# Mutating a nanobody against DsbC

The target was the disulphide bond corrector protein DsbC from Hydrocarboniphaga, possibly a single domain of it.

Target sequence: MLAASLMLTAACPADAGSLLKPRDSAPAILPVNDAFQLQPVLWRDGKLDISLDIAPGCYLYRDKIQVEVLEPTGLKLGRVALPPGELHQDEHFGVVRVFRQQLAVQHRVDHPPQRLRIRYQGCAEGLVCYPPQVREVTVESLR

Starting nanobody, numbered sequentially along the chain: EVQLVESGGGLVQAGGSLRLSCVASGIDVEKRYLAWYRQPPGNERDWVATIFKERTYYADSVKGRFTVSRDNAKNTLYLQMNSLEPEDTATYYCWDFFLDIWGQGTLVTVSS

Modelled complex:
């Protein structure tokens, strides 16, 4: 038994302290940059990599993703192909497509962009929705 | 035309109270996801409080001191701010999620 003192460790005295604490009546609400973490934007061999990590319980609206080149002026990305996403019944917009966990986008562009403007918007499901985010970032060109 | 117009800001001593109003036109505050944000001088706009249906949410820094509410007859969103601290000094904005419309803001200054 080995198992005794151990098996019920899931209900052990260490957890008694947390069981005696009042549970939060509402879950913690992440700051927007913790809910949606834009990774460094990379360009290598004609390929632009954009990645957003999405916290558990959060999602991004597919239709709110936009990417535009700020520098050099005049460089256009064209249509950036996004993954399909998941269908979601949204309290605000009805049936929409969303991303959970991660949005990863690879886009071909022959000339390295230097700076981008990336727009995205999402929510913590059942809690709050965030305003549209606008991130102006420097692209890291890898060779 | 949708407009949100904030008012009620001003100068107040630490420990004091203020109530901000956001009068809406072109939308019904009862049906909308609405929030208060604030922008401290020289800083980014920070979330303060949200109201949607019967649900309200607050930033940790204001929990227990601030209360968001609505008056549907006056089509007005309120932010009751109690126990004000100098760190609450900011321009306060109301925001409509669905249309992404902001008010012009109202300045709150909390002096020591």

Every structure and outcome here was a computer prediction, and none was a laboratory measurement.

## The CDR contacts with the target's strands and loops

The first variant combined T50F and W95Y. Predicted binding was greatly diminished relative to the starting design, which remained the reference. Binder T50 in CDR2 had only grazed target V128, while W95 in CDR3 had rested against target Y130 and P131. The variant could not be placed reliably on the target. Phenylalanine may have crowded the interface, or tyrosine may have covered less surface than tryptophan.

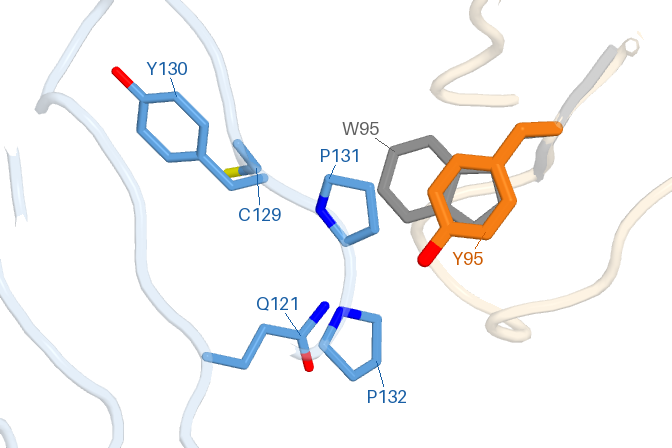
W95Y, laid onto the earlier design's pose near target Y130 and P131, with the old side chain gray, the new one orange and target residues blue. The close-ups each come from a single predicted structure, whose polar contacts are dashed; the text goes by what most predictions agree on, which may be fewer bonds.

Through R55K and D100E the binder was next modified, and its predicted affinity fell sharply. R55 in CDR2 had formed a salt bridge with target E91, and D100 in CDR3 had lain against target P132. Both mutations preserved charge, yet no dependable pose emerged. Lysine lacks arginine's flat guanidinium group and glutamate is longer than aspartate, so geometry may have mattered at either site.

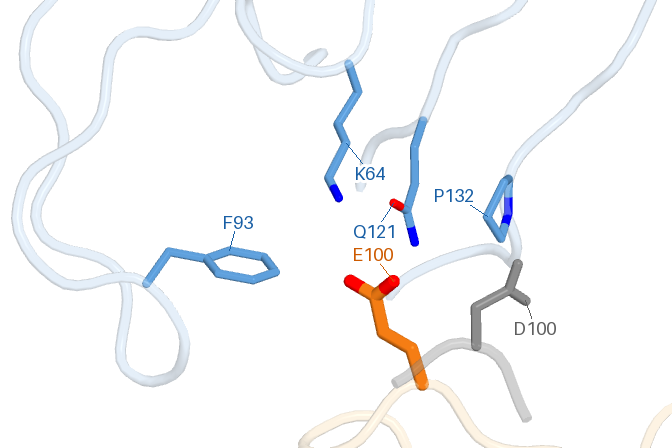
D100E, with target K64, Q121 and P132.

The change to R55W and F97A seemed to hurt predicted binding badly. Binder F97 in CDR3 had nestled among target Y61, H92, F93 and C129. Alanine removed that ring, while tryptophan removed the positive charge facing target E91. Either loss could explain why the modelled complex became uncertain.

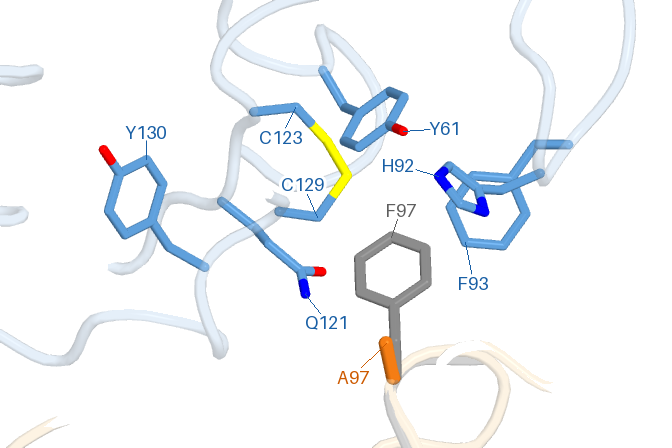
F97A, laid onto the earlier design's pose among target Y61, H92, F93 and C129.

The binder bearing Y33L and D100G was predicted to stick far less well than the reference. Y33 in CDR1 had touched target H92, V128 and C129 and hydrogen-bonded to the C129 backbone. A leucine side chain cannot make such a bond, and glycine left no side chain to meet target P132. With no trustworthy pose, the two effects could not be separated.

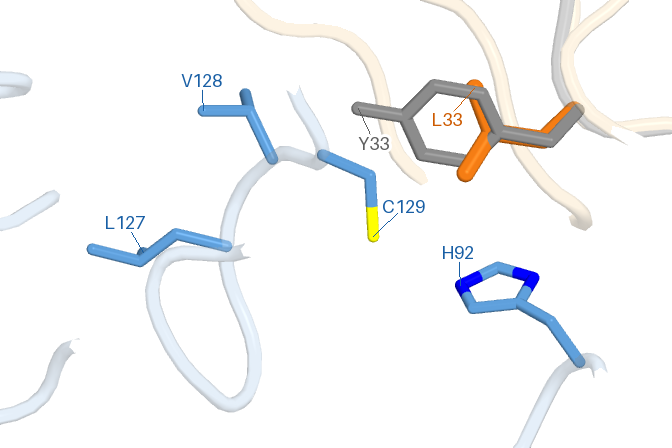
Y33L, laid onto the earlier design's pose beside target H92, V128 and C129.

## Binder residues around target E91, H92 and F93

The next variant carried F52Y and F98L. Predicted binding was enhanced, and this became the reference. In CDR2, Y52 lay against target E91 and H92 just as phenylalanine had, and in CDR3, L98 kept the contact with target F93. Position 98 therefore appeared not to need an aromatic ring. The unchanged partners did not explain the gain or show which mutation supplied it.

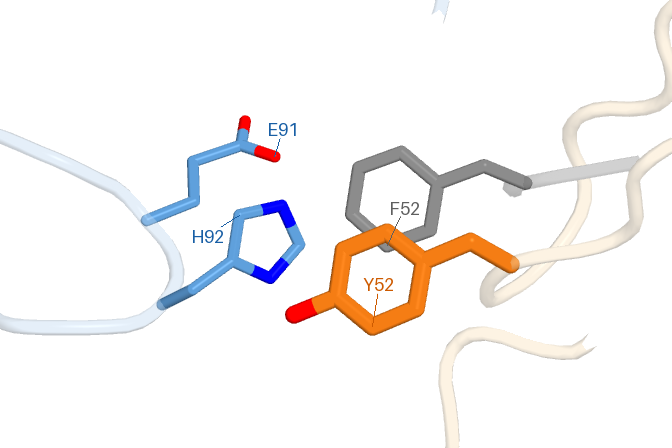
F52Y, with target E91 and H92.

With F97L and L98I introduced, modelled affinity dropped steeply. The contacts of binder F97 with the target's aromatic cluster, and of L98 with target F93, gave way to an unresolved binding mode. Both replacements were hydrophobic, so that property alone seemed insufficient. Leucine lacks a flat ring, and isoleucine branches closer to the backbone, which could have altered the fit of CDR3.

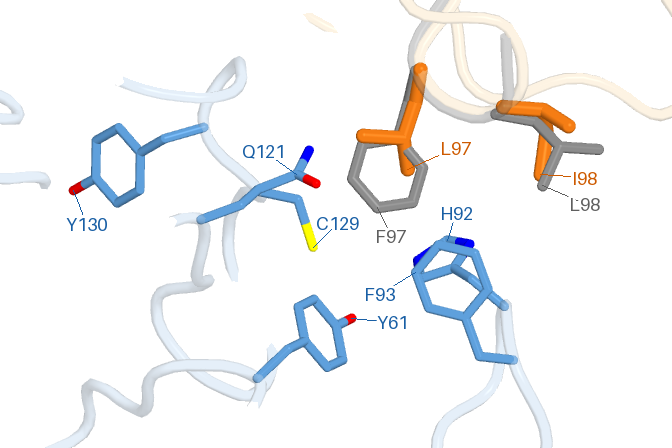
F97L and L98I, laid onto the earlier design's pose near target Y61, H92 and F93.

## Binder residues along target G126 to C129

The pair Y57W and Y58I appeared very harmful in the prediction. Binder Y57 in CDR2 had covered target I29, L127 and V128 and hydrogen-bonded to the G126 backbone, whereas its neighbor Y58 had no lasting target contact. The variant found no convincing position. Tryptophan may have been too bulky, or isoleucine may have disturbed the nanobody's own structure.

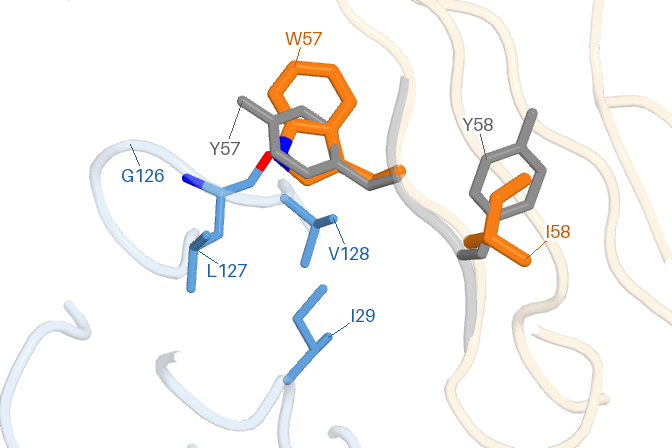
Y57W and Y58I, laid onto the earlier design's pose near target I29, L127 and V128.

A binder carrying Y33H and Y57F was expected to hold the target better than the reference, and it took over that role. H33 retained the packing and backbone hydrogen bond at target C129, although it no longer touched H92 or V128. F57 still covered target I29, L127 and V128, but had no hydroxyl for the G126 backbone.

Binder R55 now bonded to that backbone instead, while binder T50 gained contact with target V128 and binder F97 with target C123. The slightly smaller rings may have let their neighbors settle closer, though neither mutation could be credited alone.

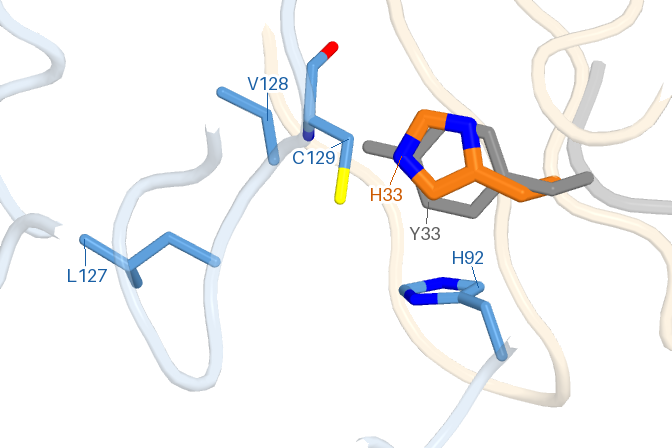
Y33H, with target H92, V128 and C129.

H33N and F57K were then examined, and computed binding was reduced. Binder N33 hydrogen-bonded to target H92 but gave up histidine's contacts with C129. K57 reached the same target residues as phenylalanine, I29, L127 and V128, though it brought a charge to a nonpolar patch. Binder R55 also lost its bond to target G126. The new hydrogen bond apparently did not make up for these changes.

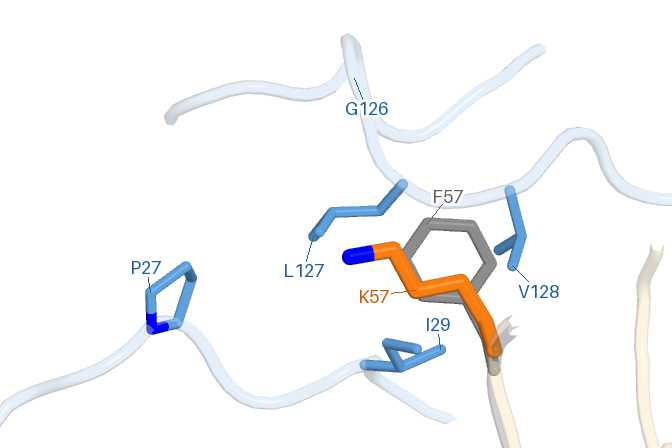
F57K, with target I29, L127 and V128.

## CDR2 and its neighbors at the interface

When Y52F and T56K were introduced into CDR2, predicted affinity rose, giving a new reference. The restored F52 touched target E91 and H92 as tyrosine had, so the hydroxyl seemed dispensable. Neither threonine nor lysine at 56 made steady contact with the target, but binder K53 gained a salt bridge to target E91. A shift in the loop or its added positive charge may have favored that pairing.

In this model, binder H33 also touched target H92, while F57 lay on target L127 and V128 without reaching I29.

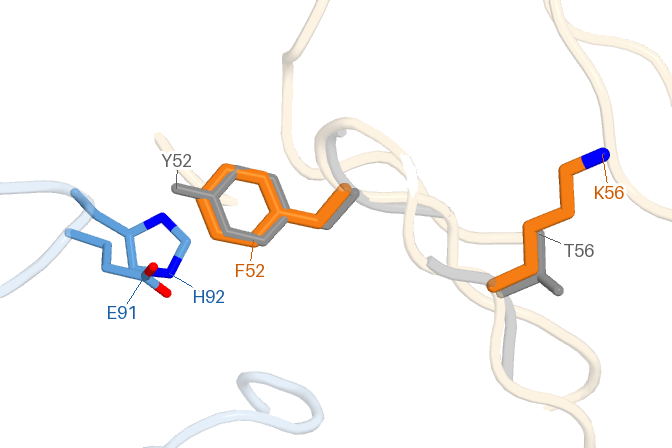
Y52F and T56K, with target E91 and H92.

The H33W and F57M changes seemed to do considerable harm to predicted binding. Binder H33 had sat against target H92 and bonded to the C129 backbone, and F57 had covered target L127 and V128. No credible complex was obtained afterwards. Tryptophan may not have fitted histidine's place, and flexible methionine may have been a poor substitute for a rigid ring.

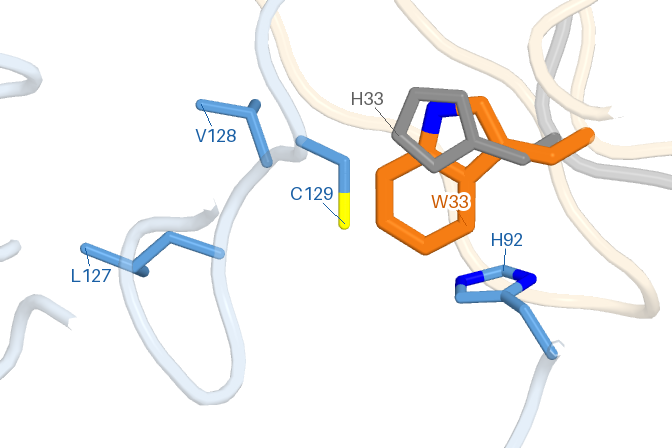
H33W, with target H92, V128 and C129.

The variant with F97L and D100F was predicted to bind much more weakly than the reference, and its placement was unreliable. Binder F97 had been touching target Y61, H92, F93, C123 and C129, and D100 had met target P132. Leucine at 97 had now accompanied a large loss with different partner mutations, which cast suspicion on removing the ring. The bulky phenylalanine at 100 could also have contributed.

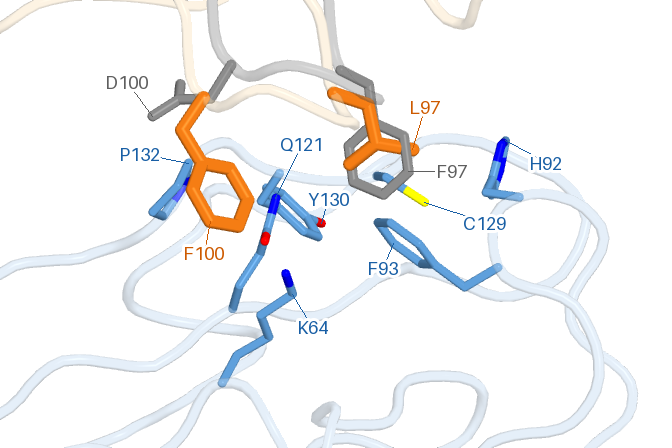
F97L and D100F, with target H92, F93, C129 and P132.

## Binder R55 and the nearby rings

R55G and F57P were examined together, and modelled binding was strongly diminished. A pose survived, in which binder G55 had no steady contact and arginine's salt bridge to target E91 was gone. P57 touched target I29 and V128 but left L127. Binder H33 gained a hydrogen bond to target H92 and contact with V128, evidently without compensating. Glycine and proline may also have reshaped the CDR2 backbone.

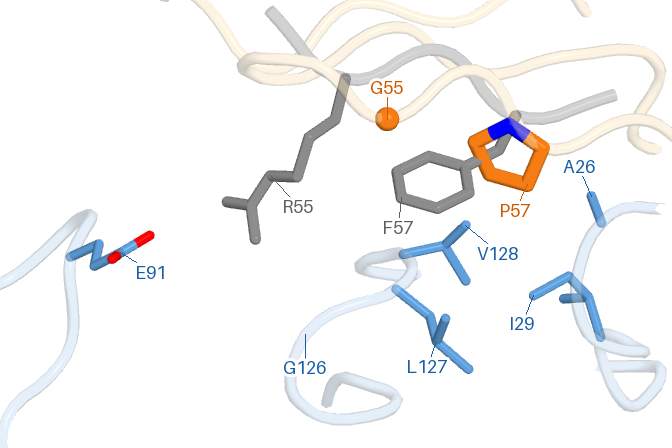
F57P and R55G, with target I29, E91, L127 and V128.

Through R55H and D100T, predicted affinity declined severely. Binder R55 had paired with target E91 and D100 had rested on target P132, but the variant's orientation was too uncertain for new contacts to be read. Histidine is shorter than arginine and mostly uncharged at neutral pH, making it a poor partner for a salt bridge. Threonine at 100 removed a charge and added branching, with an effect that could not be isolated.

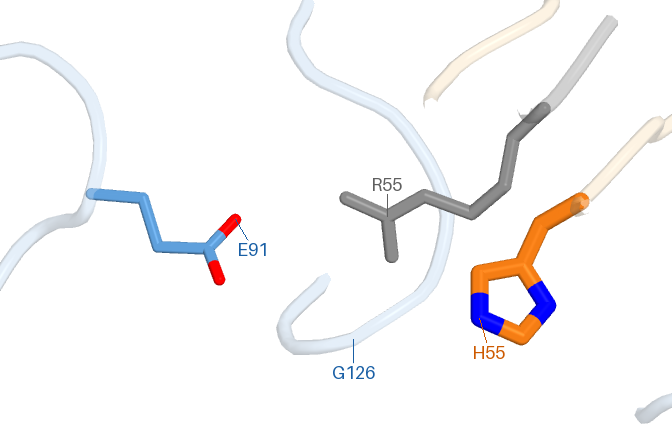
R55H, with target E91 and G126.

Making H33F and R55K appeared to damage predicted binding greatly. Binder F33 touched target H92, V128 and C129 but lacked the hydrogen bond to the C129 backbone. K55 kept a positive charge yet made no steady contact, losing the bridge to target E91. Binder T50, W95 and F97 also came away from target V128, C129 and C123, respectively. The loss of these polar anchors may have loosened the surrounding packing.

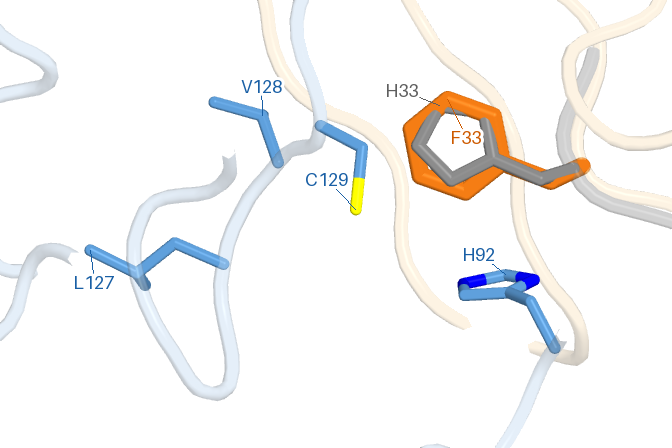
H33F, with target H92, V128 and C129.

The binder bearing F57Y and F97W was expected to stick far worse than the reference, and it yielded no well-defined pose. Binder F57 had covered target L127 and V128, and F97 had occupied the site around target Y61, F93 and C123. Tyrosine at 57 had been tolerated in earlier references, so an oversized tryptophan at 97 was the likelier cause, although this remained an inference.

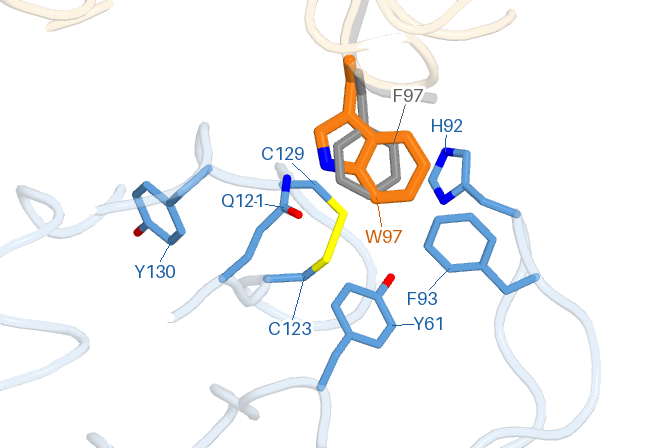
F97W, with target Y61, H92, F93, C123 and C129.

## What the target wanted from a binder

The best design was the reference established by Y52F and T56K. It differed from the start by Y33H, T56K, Y57F and F98L, with position 52 back at phenylalanine. Its predicted binding was far better than the start's, and its interface was modelled with confidence.

Final sequence: EVQLVESGGGLVQAGGSLRLSCVASGIDVEKRHLAWYRQPPGNERDWVATIFKERKFYADSVKGRFTVSRDNAKNTLYLQMNSLEPEDTATYYCWDFLLDIWGQGTLVTVSS

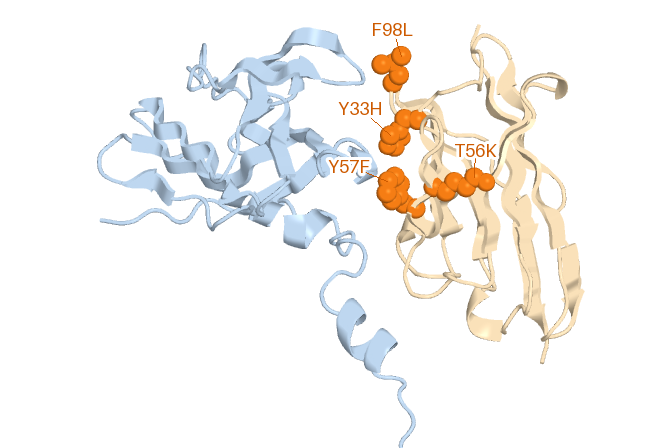
The whole final complex, with the target pale blue, the binder pale orange and side chains that differ from the start as orange spheres.

The predictions favored a ring at binder position 33 able to hydrogen-bond to the target's C129 backbone, as histidine and tyrosine did. They favored phenylalanine at 97, among target Y61, H92, F93, C123 and C129. Target E91 was best served by arginine at binder 55, supported by K53, with phenylalanine or tyrosine alongside at 52.

On the nonpolar surfaces, the favored binder residues were F57 over target L127 and V128, small T50 beside V128, L98 against F93, and W95 across C129 to P131. Binder D100 stayed against target P132, and K56 was retained without a direct contact. The framework contributed through binder Y37 and W102 on target P131, and W47 on target I29 and V128, none of which was varied.

The predictions argued against replacing R55, even with lysine, against shrinking or enlarging F97, and against losing the backbone hydrogen bond from position 33. Variants that replaced D100, or put tryptophan or a nonaromatic residue at 57, also fared poorly. Because mutations always came in pairs, these were patterns across variants and did not prove the effect of any single residue.